Student: The target is an SCP domain-containing protein from Oryza, possibly just one domain of it: MAALAMIMGMATTTTAAQQQRFSAREKAEFVQLHNKARAAVGVGPVAWSDVLAAKALEHASYCQKQHIQGQYGENLWWSYGAGTTGTPADAMSYWLAEKAKYYYDSNYCSAGELGCAHYTQVVWRRTAYVGCARVTCNRNGIGTMIACNYFPRGNMKNERPY

The starting design is an 80-residue minibinder: MEEEFEFVKELSFEELKKILKKLGIPNVKEAIKLFELAETILPNGDSIFLAIDVKDKMLLFEIKNEGGKIVYKLYKEPKK

Predicted complex (target, then binder):
Amino acid sequence: MAALAMIMGMATTTTAAQQQRFSAREKAEFVQLHNKARAAVGVGPVAWSDVLAAKALEHASYCQKQHIQGQYGENLWWSYGAGTTGTPADAMSYWLAEKAKYYYDSNYCSAGELGCAHYTQVVWRRTAYVGCARVTCNRNGIGTMIACNYFPRGNMKNERPY
Amino acid sequence: MEEEFEFVKELSFEELKKILKKLGIPNVKEAIKLFELAETILPNGDSIFLAIDVKDKMLLFEIKNEGGKIVYKLYKEPKK
Repeated sequence: MAALAMIMGMATTTTAAQQQRFSAREKAEFVQLHNKARAAVGVGPVAWSDVLAAKALEHASYCQKQHIQGQYGENLWWSYGAGTTGTPADAMSYWLAEKAKYYYDSNYCSAGELGCAHYTQVVWRRTAYVGCARVTCNRNGIGTMIACNYFPRGNMKNERPY
Repeated sequence: MEEEFEFVKELSFEELKKILKKLGIPNVKEAIKLFELAETILPNGDSIFLAIDVKDKMLLFEIKNEGGKIVYKLYKEPKK
């Protein structure tokens, strides 16, 4: 639901991004889905961090389809069109689909250098913590934005995910 | 956590380790290391948790900093 804007002569108002809090069940599902994918490639589990979730909320609230470069790894997912939403499974299935294009022996992605980066972040061996946020955007072609932040960040140049 | 998962009990760290090993989870040593690391970085009032599927239900192992003391809590998925 777009926020009610002041009418008649106000400067343009933007609809503020609103957090759609993940329930405890949804947070657990994010962790479980990460750890299922990680176990499949022999890496240790990640744990949920509310500190990282708060960082993810900051970026998701921009409602833009671009990553913020910084000290945390980041995966983004968004739904198209106002009023649409998303689940942990929606985001995770989208990110994990990149595994099909990732060739482990050569550390190569057939979809281009960054085309497997969501998957490789999910399974990044040294990453220990994840935190995610979901916001209602209803702008910039986005209904719902989901961001996950990771620490230590993955996808380091010249390193293998596992 | 308590809103959607049923609190089972508070654990000692040794009990936590025994349970994780008995569950036979993949990479149990790395899971234990996550909890050891949390003791050094976890702000007061904050939690981290690990979610594990056992059979057809989910268990949560939470580490929480309660007033400067690190506690370990086990929760389970409510019955449906």

Where do the two meet?

Tutor: The site includes the target's Ser23 and the helical surface from Ala24 to Ala39, a mostly loop stretch from Gly42 to Val51, and strand residues such as Ala128 and Tyr129. The binder meets it with loops, its second helix and its second and third strands, and the backbone of its Phe49 hydrogen-bonds to that of the target's Trp48. Nothing here is measured in a lab: the structures are computed, and each outcome is a prediction from the modelled interface. Every trial is compared with the reference, meaning the best design so far.

Student: The first trial combines E2D and M58Y. Does that favour or disfavour binding?

Tutor: It is predicted to favour binding strongly, and both replacements enter the reference. Binder position 2, in a loop, makes no lasting contact as Glu or Asp. On the third strand, Met58 lies against the target's Ala28 and Gln32, and Tyr58 keeps these while also reaching Arg25. The binder's Phe5 loses the target's Ala28, its Phe49 loses Val31, and its Asp53 gives up a hydrogen bond to Gln32. A broad ring covering more of the target helix is a plausible source of the gain, but neither replacement is tried alone.

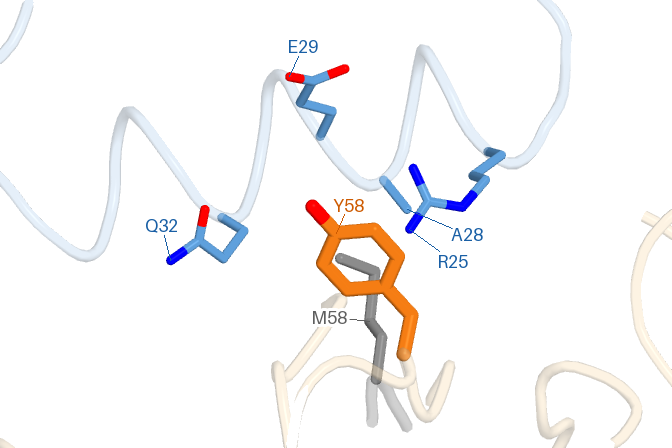
M58Y beside the target's Arg25, Ala28, Glu29 and Gln32, with the old side chain in gray, the new one in orange and target residues in blue. These views use one predicted model apiece and draw its polar contacts as dashes; the text counts only contacts that most of the models share.

Student: Is A51Y worth synthesizing if I want tighter binding?

Tutor: No, it is predicted to bind worse, so Ala51 stays. This second-strand residue fits against the target's Ala28 and Val31. Tyrosine adds contact with Lys27, but the binder's Glu4 loses hydrogen bonds to the target's Ser23 and the Arg25 backbone, and its Phe5 comes away from Arg25. The large ring may prop the surfaces apart where a methyl group lets them close.

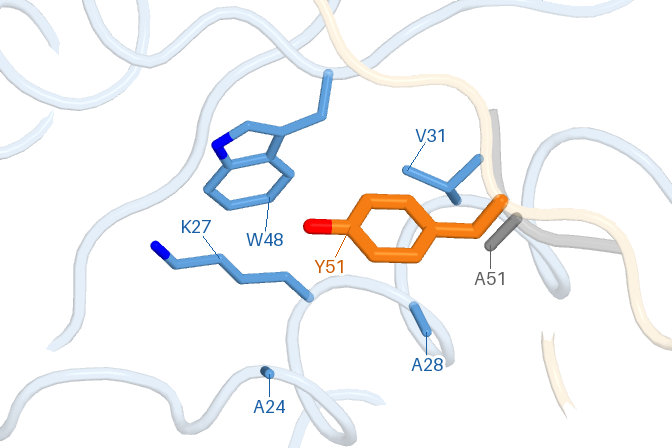
A51Y with the target's Ala24, Lys27, Ala28, Val31 and Trp48.

Student: Is E77K expected to enhance or reduce affinity?

Tutor: It is expected to reduce it sharply, and is not kept. Glu77, in a loop near the binder's C-terminus, forms a salt bridge with the target's Arg25. With lysine there, the binder can no longer be placed reliably. The likely reason is that an attractive pair becomes two positive charges facing each other.

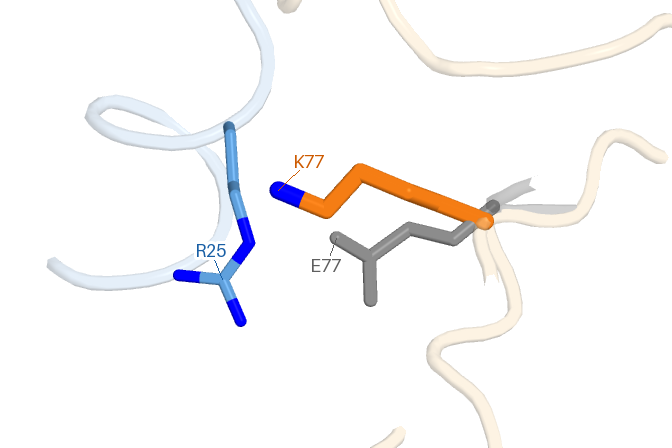
E77K, laid onto the earlier design's pose, with the target's Arg25.

Student: Briefly, E30G and binding?

Tutor: A predicted improvement, and Gly30 joins the reference. Glu30, on the binder's second helix, rests against the target's Gly44, whereas glycine only grazes Pro45. Removing a long, charged side chain may ease the approach to this loop, though the contacts don't establish why it helps.

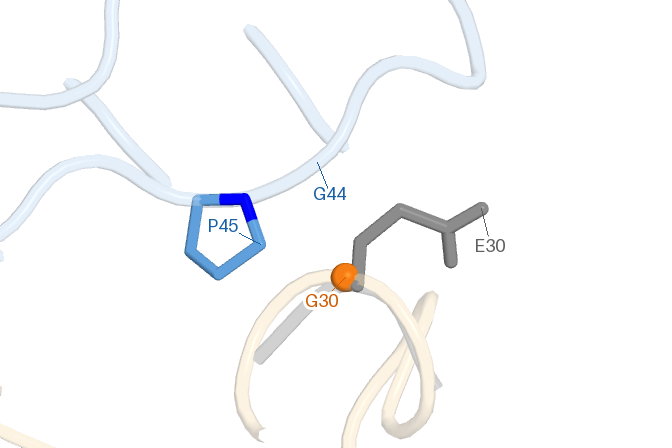
E30G with the target's Gly44 and Pro45.

Student: Would D2P together with L50D hurt the binder's grip?

Tutor: Yes, the predicted grip is far weaker, and both are discarded. The binder's Asp2 only brushes the target's Ser23, while Leu50, on the second strand, sits against Pro45. The variant has no dependable placement. Putting a charge into a nonpolar contact could well be costly, but proline also restricts the backbone, and this trial cannot separate the two.

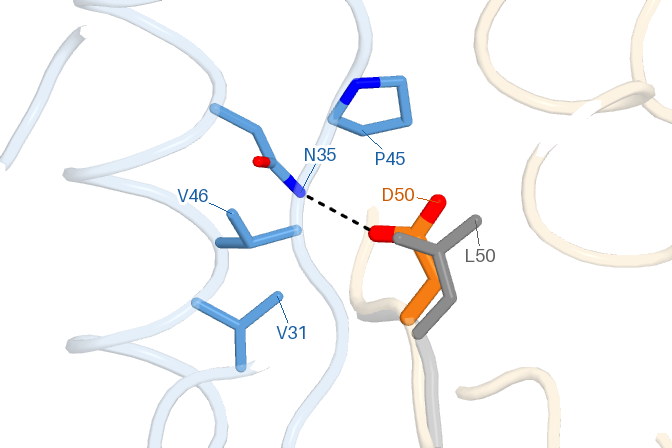
L50D with the target's Val31, Asn35, Pro45 and Val46.

Student: In your view, is K57R a gain or a loss?

Tutor: A wash in the prediction, so Lys57 remains. Neither lysine nor arginine at this spot on the binder's third strand holds a contact with the target, and the charge is unchanged.

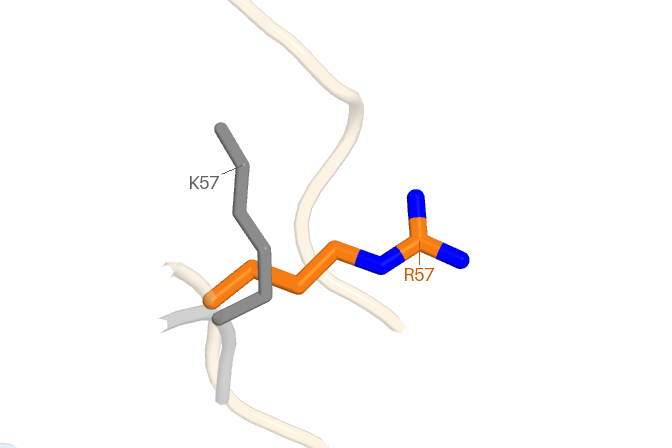
K57R, with no target residue close enough to be drawn.

Student: Does E77S favour or disfavour binding?

Tutor: It is predicted to disfavour it heavily, and Glu77 stays. Serine hardly reaches the target's Arg25, and the salt bridge is gone. The binder's Asp2 gains contact with the target's Ala24, and its Pro78 a backbone hydrogen bond to Arg25, without making up the loss. Since a neutral residue fares badly as well as lysine, the acidic partner itself seems to matter, beyond simply avoiding repulsion.

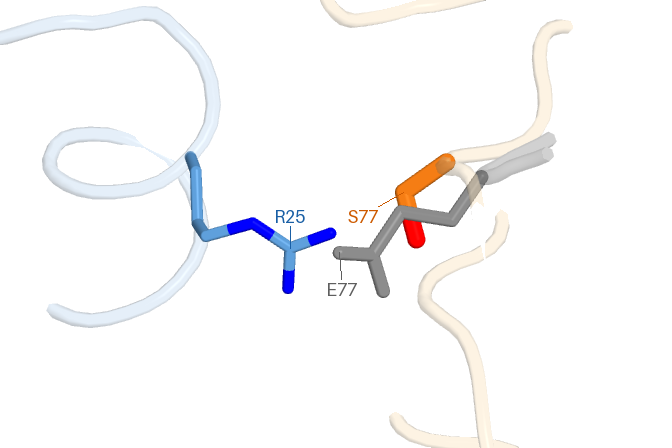
E77S with the target's Arg25.

Student: Would F5I be worth making for tighter binding?

Tutor: No, predicted binding is much worse, and it is set aside. Phe5, in the binder's N-terminal loop, lies on the target's Ala24 and Arg25. With isoleucine, the binder's position becomes uncertain. Both residues are hydrophobic, so the ring's reach or flat face may be what counts beside the arginine.

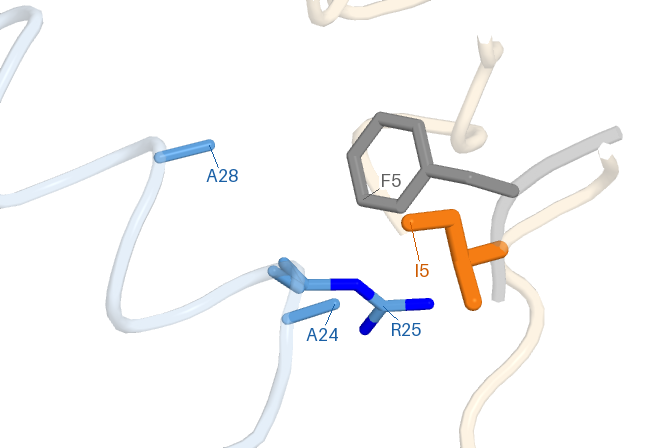
F5I with the target's Ala24, Arg25 and Ala28.

Student: Should I expect I48V to raise or lower affinity?

Tutor: It is expected to raise it, and Val48 is carried forward. Both side chains, on the binder's second strand, touch the target's Ala47, Trp48, Ser49 and Tyr129, so the contacts don't explain the gain. Valine suits strands as isoleucine does, and being one carbon smaller it may fit more comfortably.

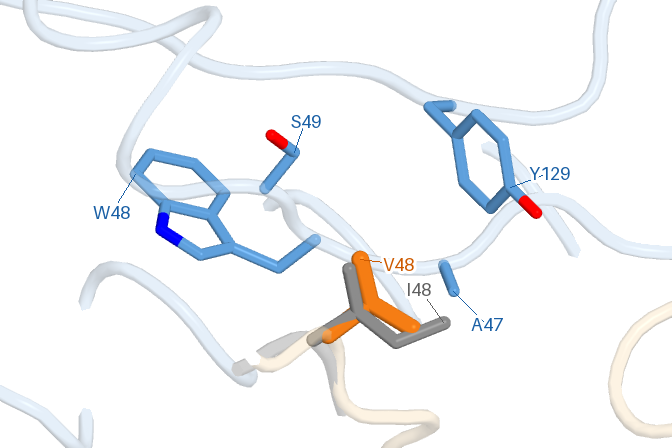
I48V with the target's Ala47, Trp48, Ser49 and Tyr129.

Student: In short, what does L34F do to binding?

Tutor: It badly impairs predicted binding, and is not adopted. Leu34, on the binder's second helix, meets the target's Pro45, Val46 and Ala47. Phenylalanine gives up Val46 and reaches Ala128 and Tyr129, while the binder's Leu50 picks up Ala47. Touching more residues need not mean a better fit, and the ring may be too bulky for the helix to seat well.

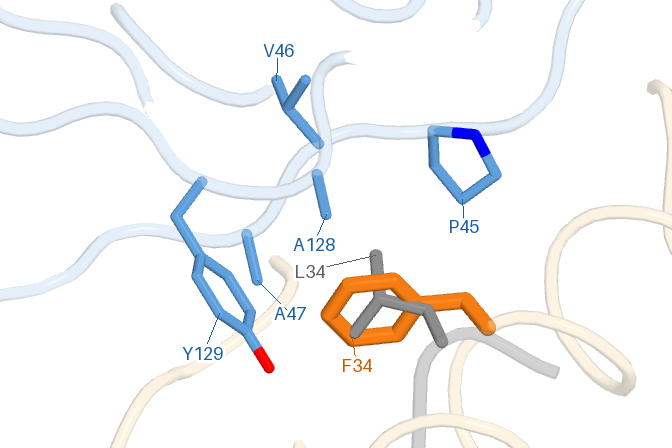
L34F with the target's Pro45, Val46, Ala47, Ala128 and Tyr129.

Student: Would F5I weaken the grip now that the reference carries Val48?

Tutor: Yes, the predicted weakening is again large, so Phe5 stays. The reference still has the ring against the target's Ala24 and Arg25, and the isoleucine variant again lacks a trustworthy pose. The change on the strand does not appear to make this contact dispensable.

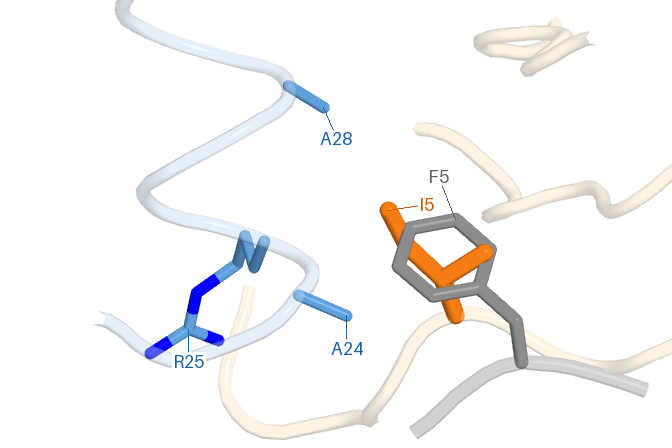
F5I in the Val48 design, with the target's Ala24, Arg25 and Ala28.

Student: Is L34V a gain or a loss?

Tutor: A predicted gain, and Val34 enters the reference. It trades leucine's contacts with the target's Pro45, Val46 and Ala47 for contact with Tyr129, including a backbone hydrogen bond. The binder's Leu37 and Ala38 also settle against Tyr129, and its Asp46 meets the target's Val51, although its Asn27 loses a hydrogen bond to the Val43 backbone. Phenylalanine reaches Tyr129 too, so that alone is not the explanation. More likely, the smaller side chain lets the helix nestle around the tyrosine.

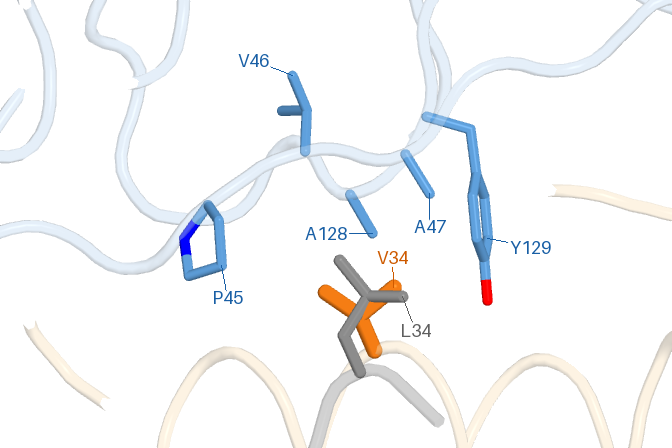
L34V with the target's Pro45, Val46, Ala47, Ala128 and Tyr129.

Student: Does F5L with E77R favour binding or disfavour it?

Tutor: The pair is predicted to disfavour it strongly, and neither is kept. The binder's Phe5 touches the target's Ala24 and Arg25, and its Glu77 pairs with that same arginine. The variant removes the ring and reverses the charge, and no convincing arrangement emerges. Earlier trials make both replacements suspect, but their shares are unknown.

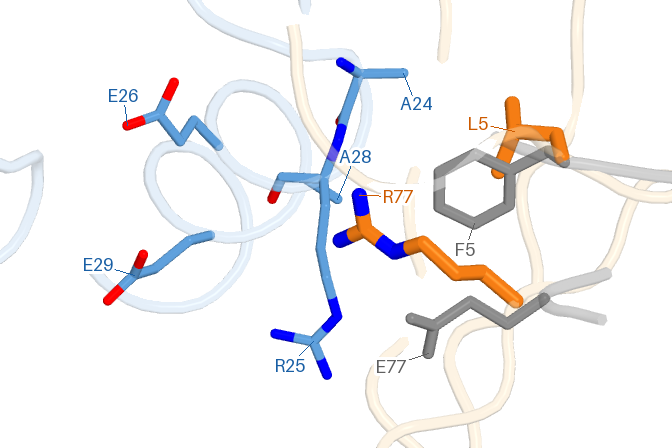
F5L and E77R, laid onto the earlier design's pose, with the target's Ala24, Arg25, Glu26, Ala28 and Glu29.

Student: Is L11I worth synthesizing?

Tutor: Probably not, as predicted binding is about the same, and Leu11 stays. This binder loop position has no persistent target contact with either side chain. The binder's Glu4 loses some contact with the target's Ser23 and Ala24, at no evident cost.

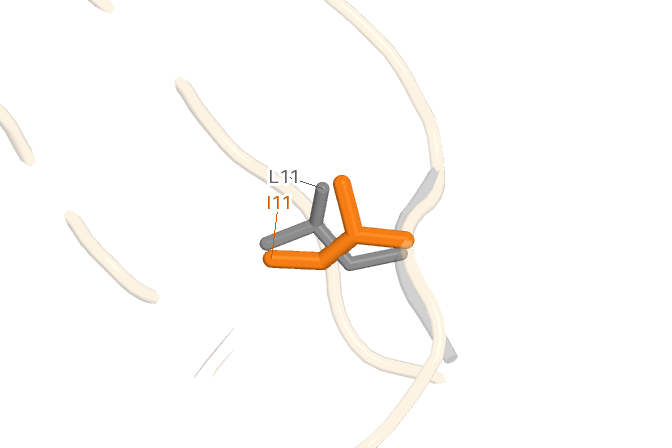
L11I, with no target residue close enough to be drawn.

Student: Is L37I with V48I expected to enhance or reduce affinity?

Tutor: It is expected to reduce it, so the reference stands. Binder position 37, on the second helix, touches the target's Tyr129 as either Leu or Ile. Ile48 keeps the target's Trp48, Ser49 and Tyr129 but loses Ala47, and the binder's Ala38 parts from Tyr129. The result agrees with the earlier preference for Val48, though L37I could also contribute, since isoleucine suits helices less well than leucine.

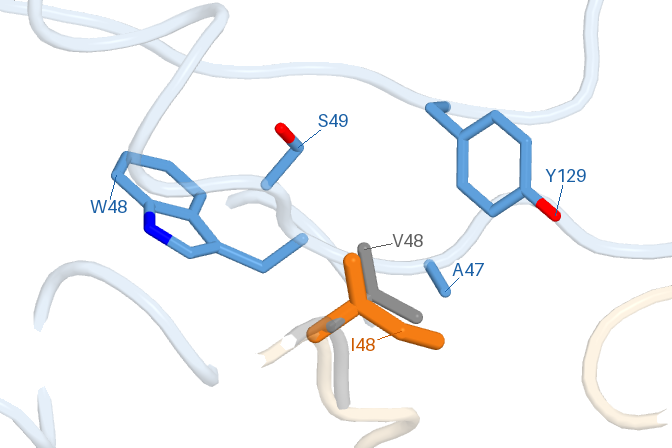
V48I with the target's Ala47, Trp48, Ser49 and Tyr129.

Student: Briefly, F5L with Y58Q?

Tutor: A large predicted impairment, and both are dropped. In the reference, the binder's Phe5 covers the target's Ala24 and Arg25, and its Tyr58 covers Arg25, Ala28 and Gln32. With both rings gone, the binder finds no well-defined position. That suggests aromatic cover of this helix is valuable, without showing which loss matters more.

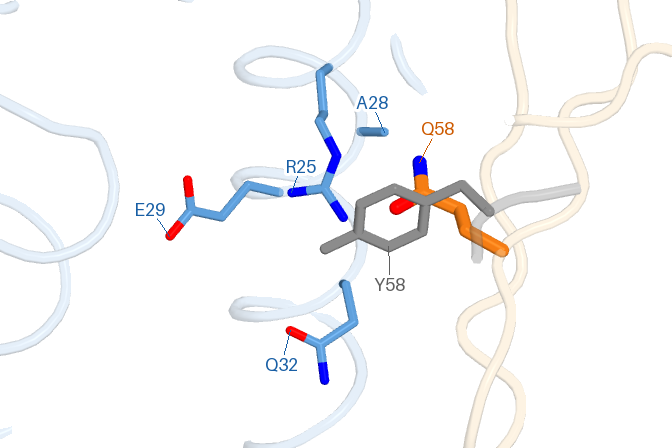
Y58Q, laid onto the earlier design's pose, with the target's Arg25, Ala28, Glu29 and Gln32.

Student: Would E4M hurt the grip?

Tutor: Yes, it is predicted to weaken binding, so Glu4 remains. From the binder's N-terminal loop, it hydrogen-bonds to the target's Ser23 and to the backbone of Ala24 and Arg25. Methionine keeps no stable contact. Backbone NH groups at the start of a helix welcome a carboxylate, which probably explains why a nonpolar side chain of similar length cannot substitute.

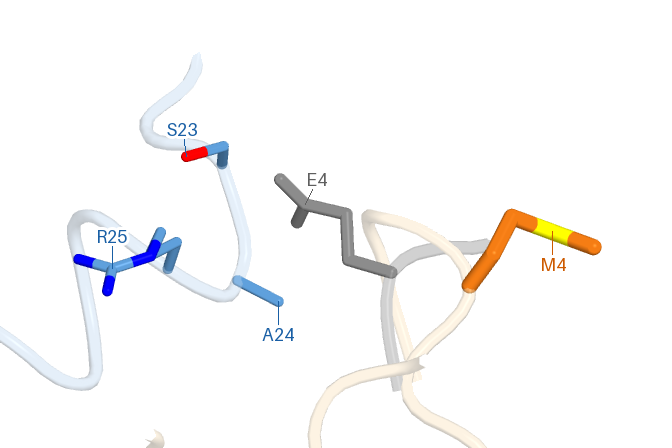
E4M with the target's Ser23, Ala24 and Arg25.

Student: Which design is best overall?

Tutor: The one carrying E2D, E30G, L34V, I48V and M58Y. It is predicted to bind far better than the start, and its interface is modelled with confidence.

Its sequence is: MDEEFEFVKELSFEELKKILKKLGIPNVKGAIKVFELAETILPNGDSVFLAIDVKDKYLLFEIKNEGGKIVYKLYKEPKK

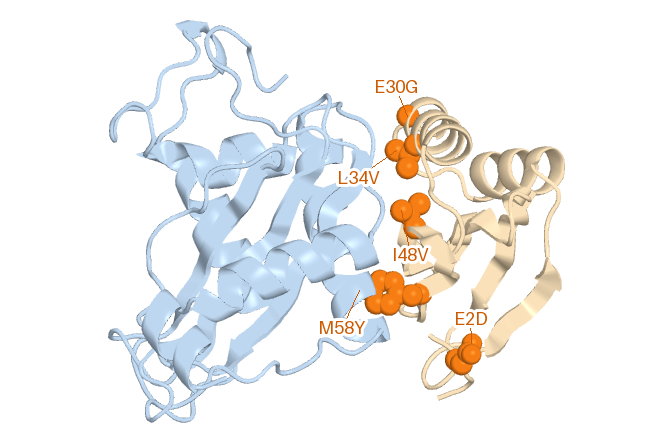
The whole final complex, with the target in pale blue, the binder in pale orange and the side chains that differ from the start as orange spheres.

Student: So what does this target want from a binder?

Tutor: Around the target's Ser23 to Arg25, the predictions favour a hydrogen-bond acceptor like the binder's Glu4, a ring like Phe5, and an acid like Glu77 to pair with the arginine. Tyr58 extends the aromatic cover along that helix, though its benefit is seen only alongside E2D.

Elsewhere they favour compact binder side chains: Ala51 against the target's Ala28 and Val31, Gly30 near Pro45, and Val34 and Val48 beside Tyr129. The binder's Leu37, Ala38 and Ile41 also surround that tyrosine, while its Phe49 pairs backbones with the target's Trp48 and its Leu50 rests on Pro45.

They argue against losing or reversing the charge at binder position 77, an aliphatic residue at 5, a nonpolar one at 4, bulky rings at 34 or 51 and, less certainly, a charge at 50. Conservative replacements at 11 and 57, which make no lasting target contact, offer no predicted benefit.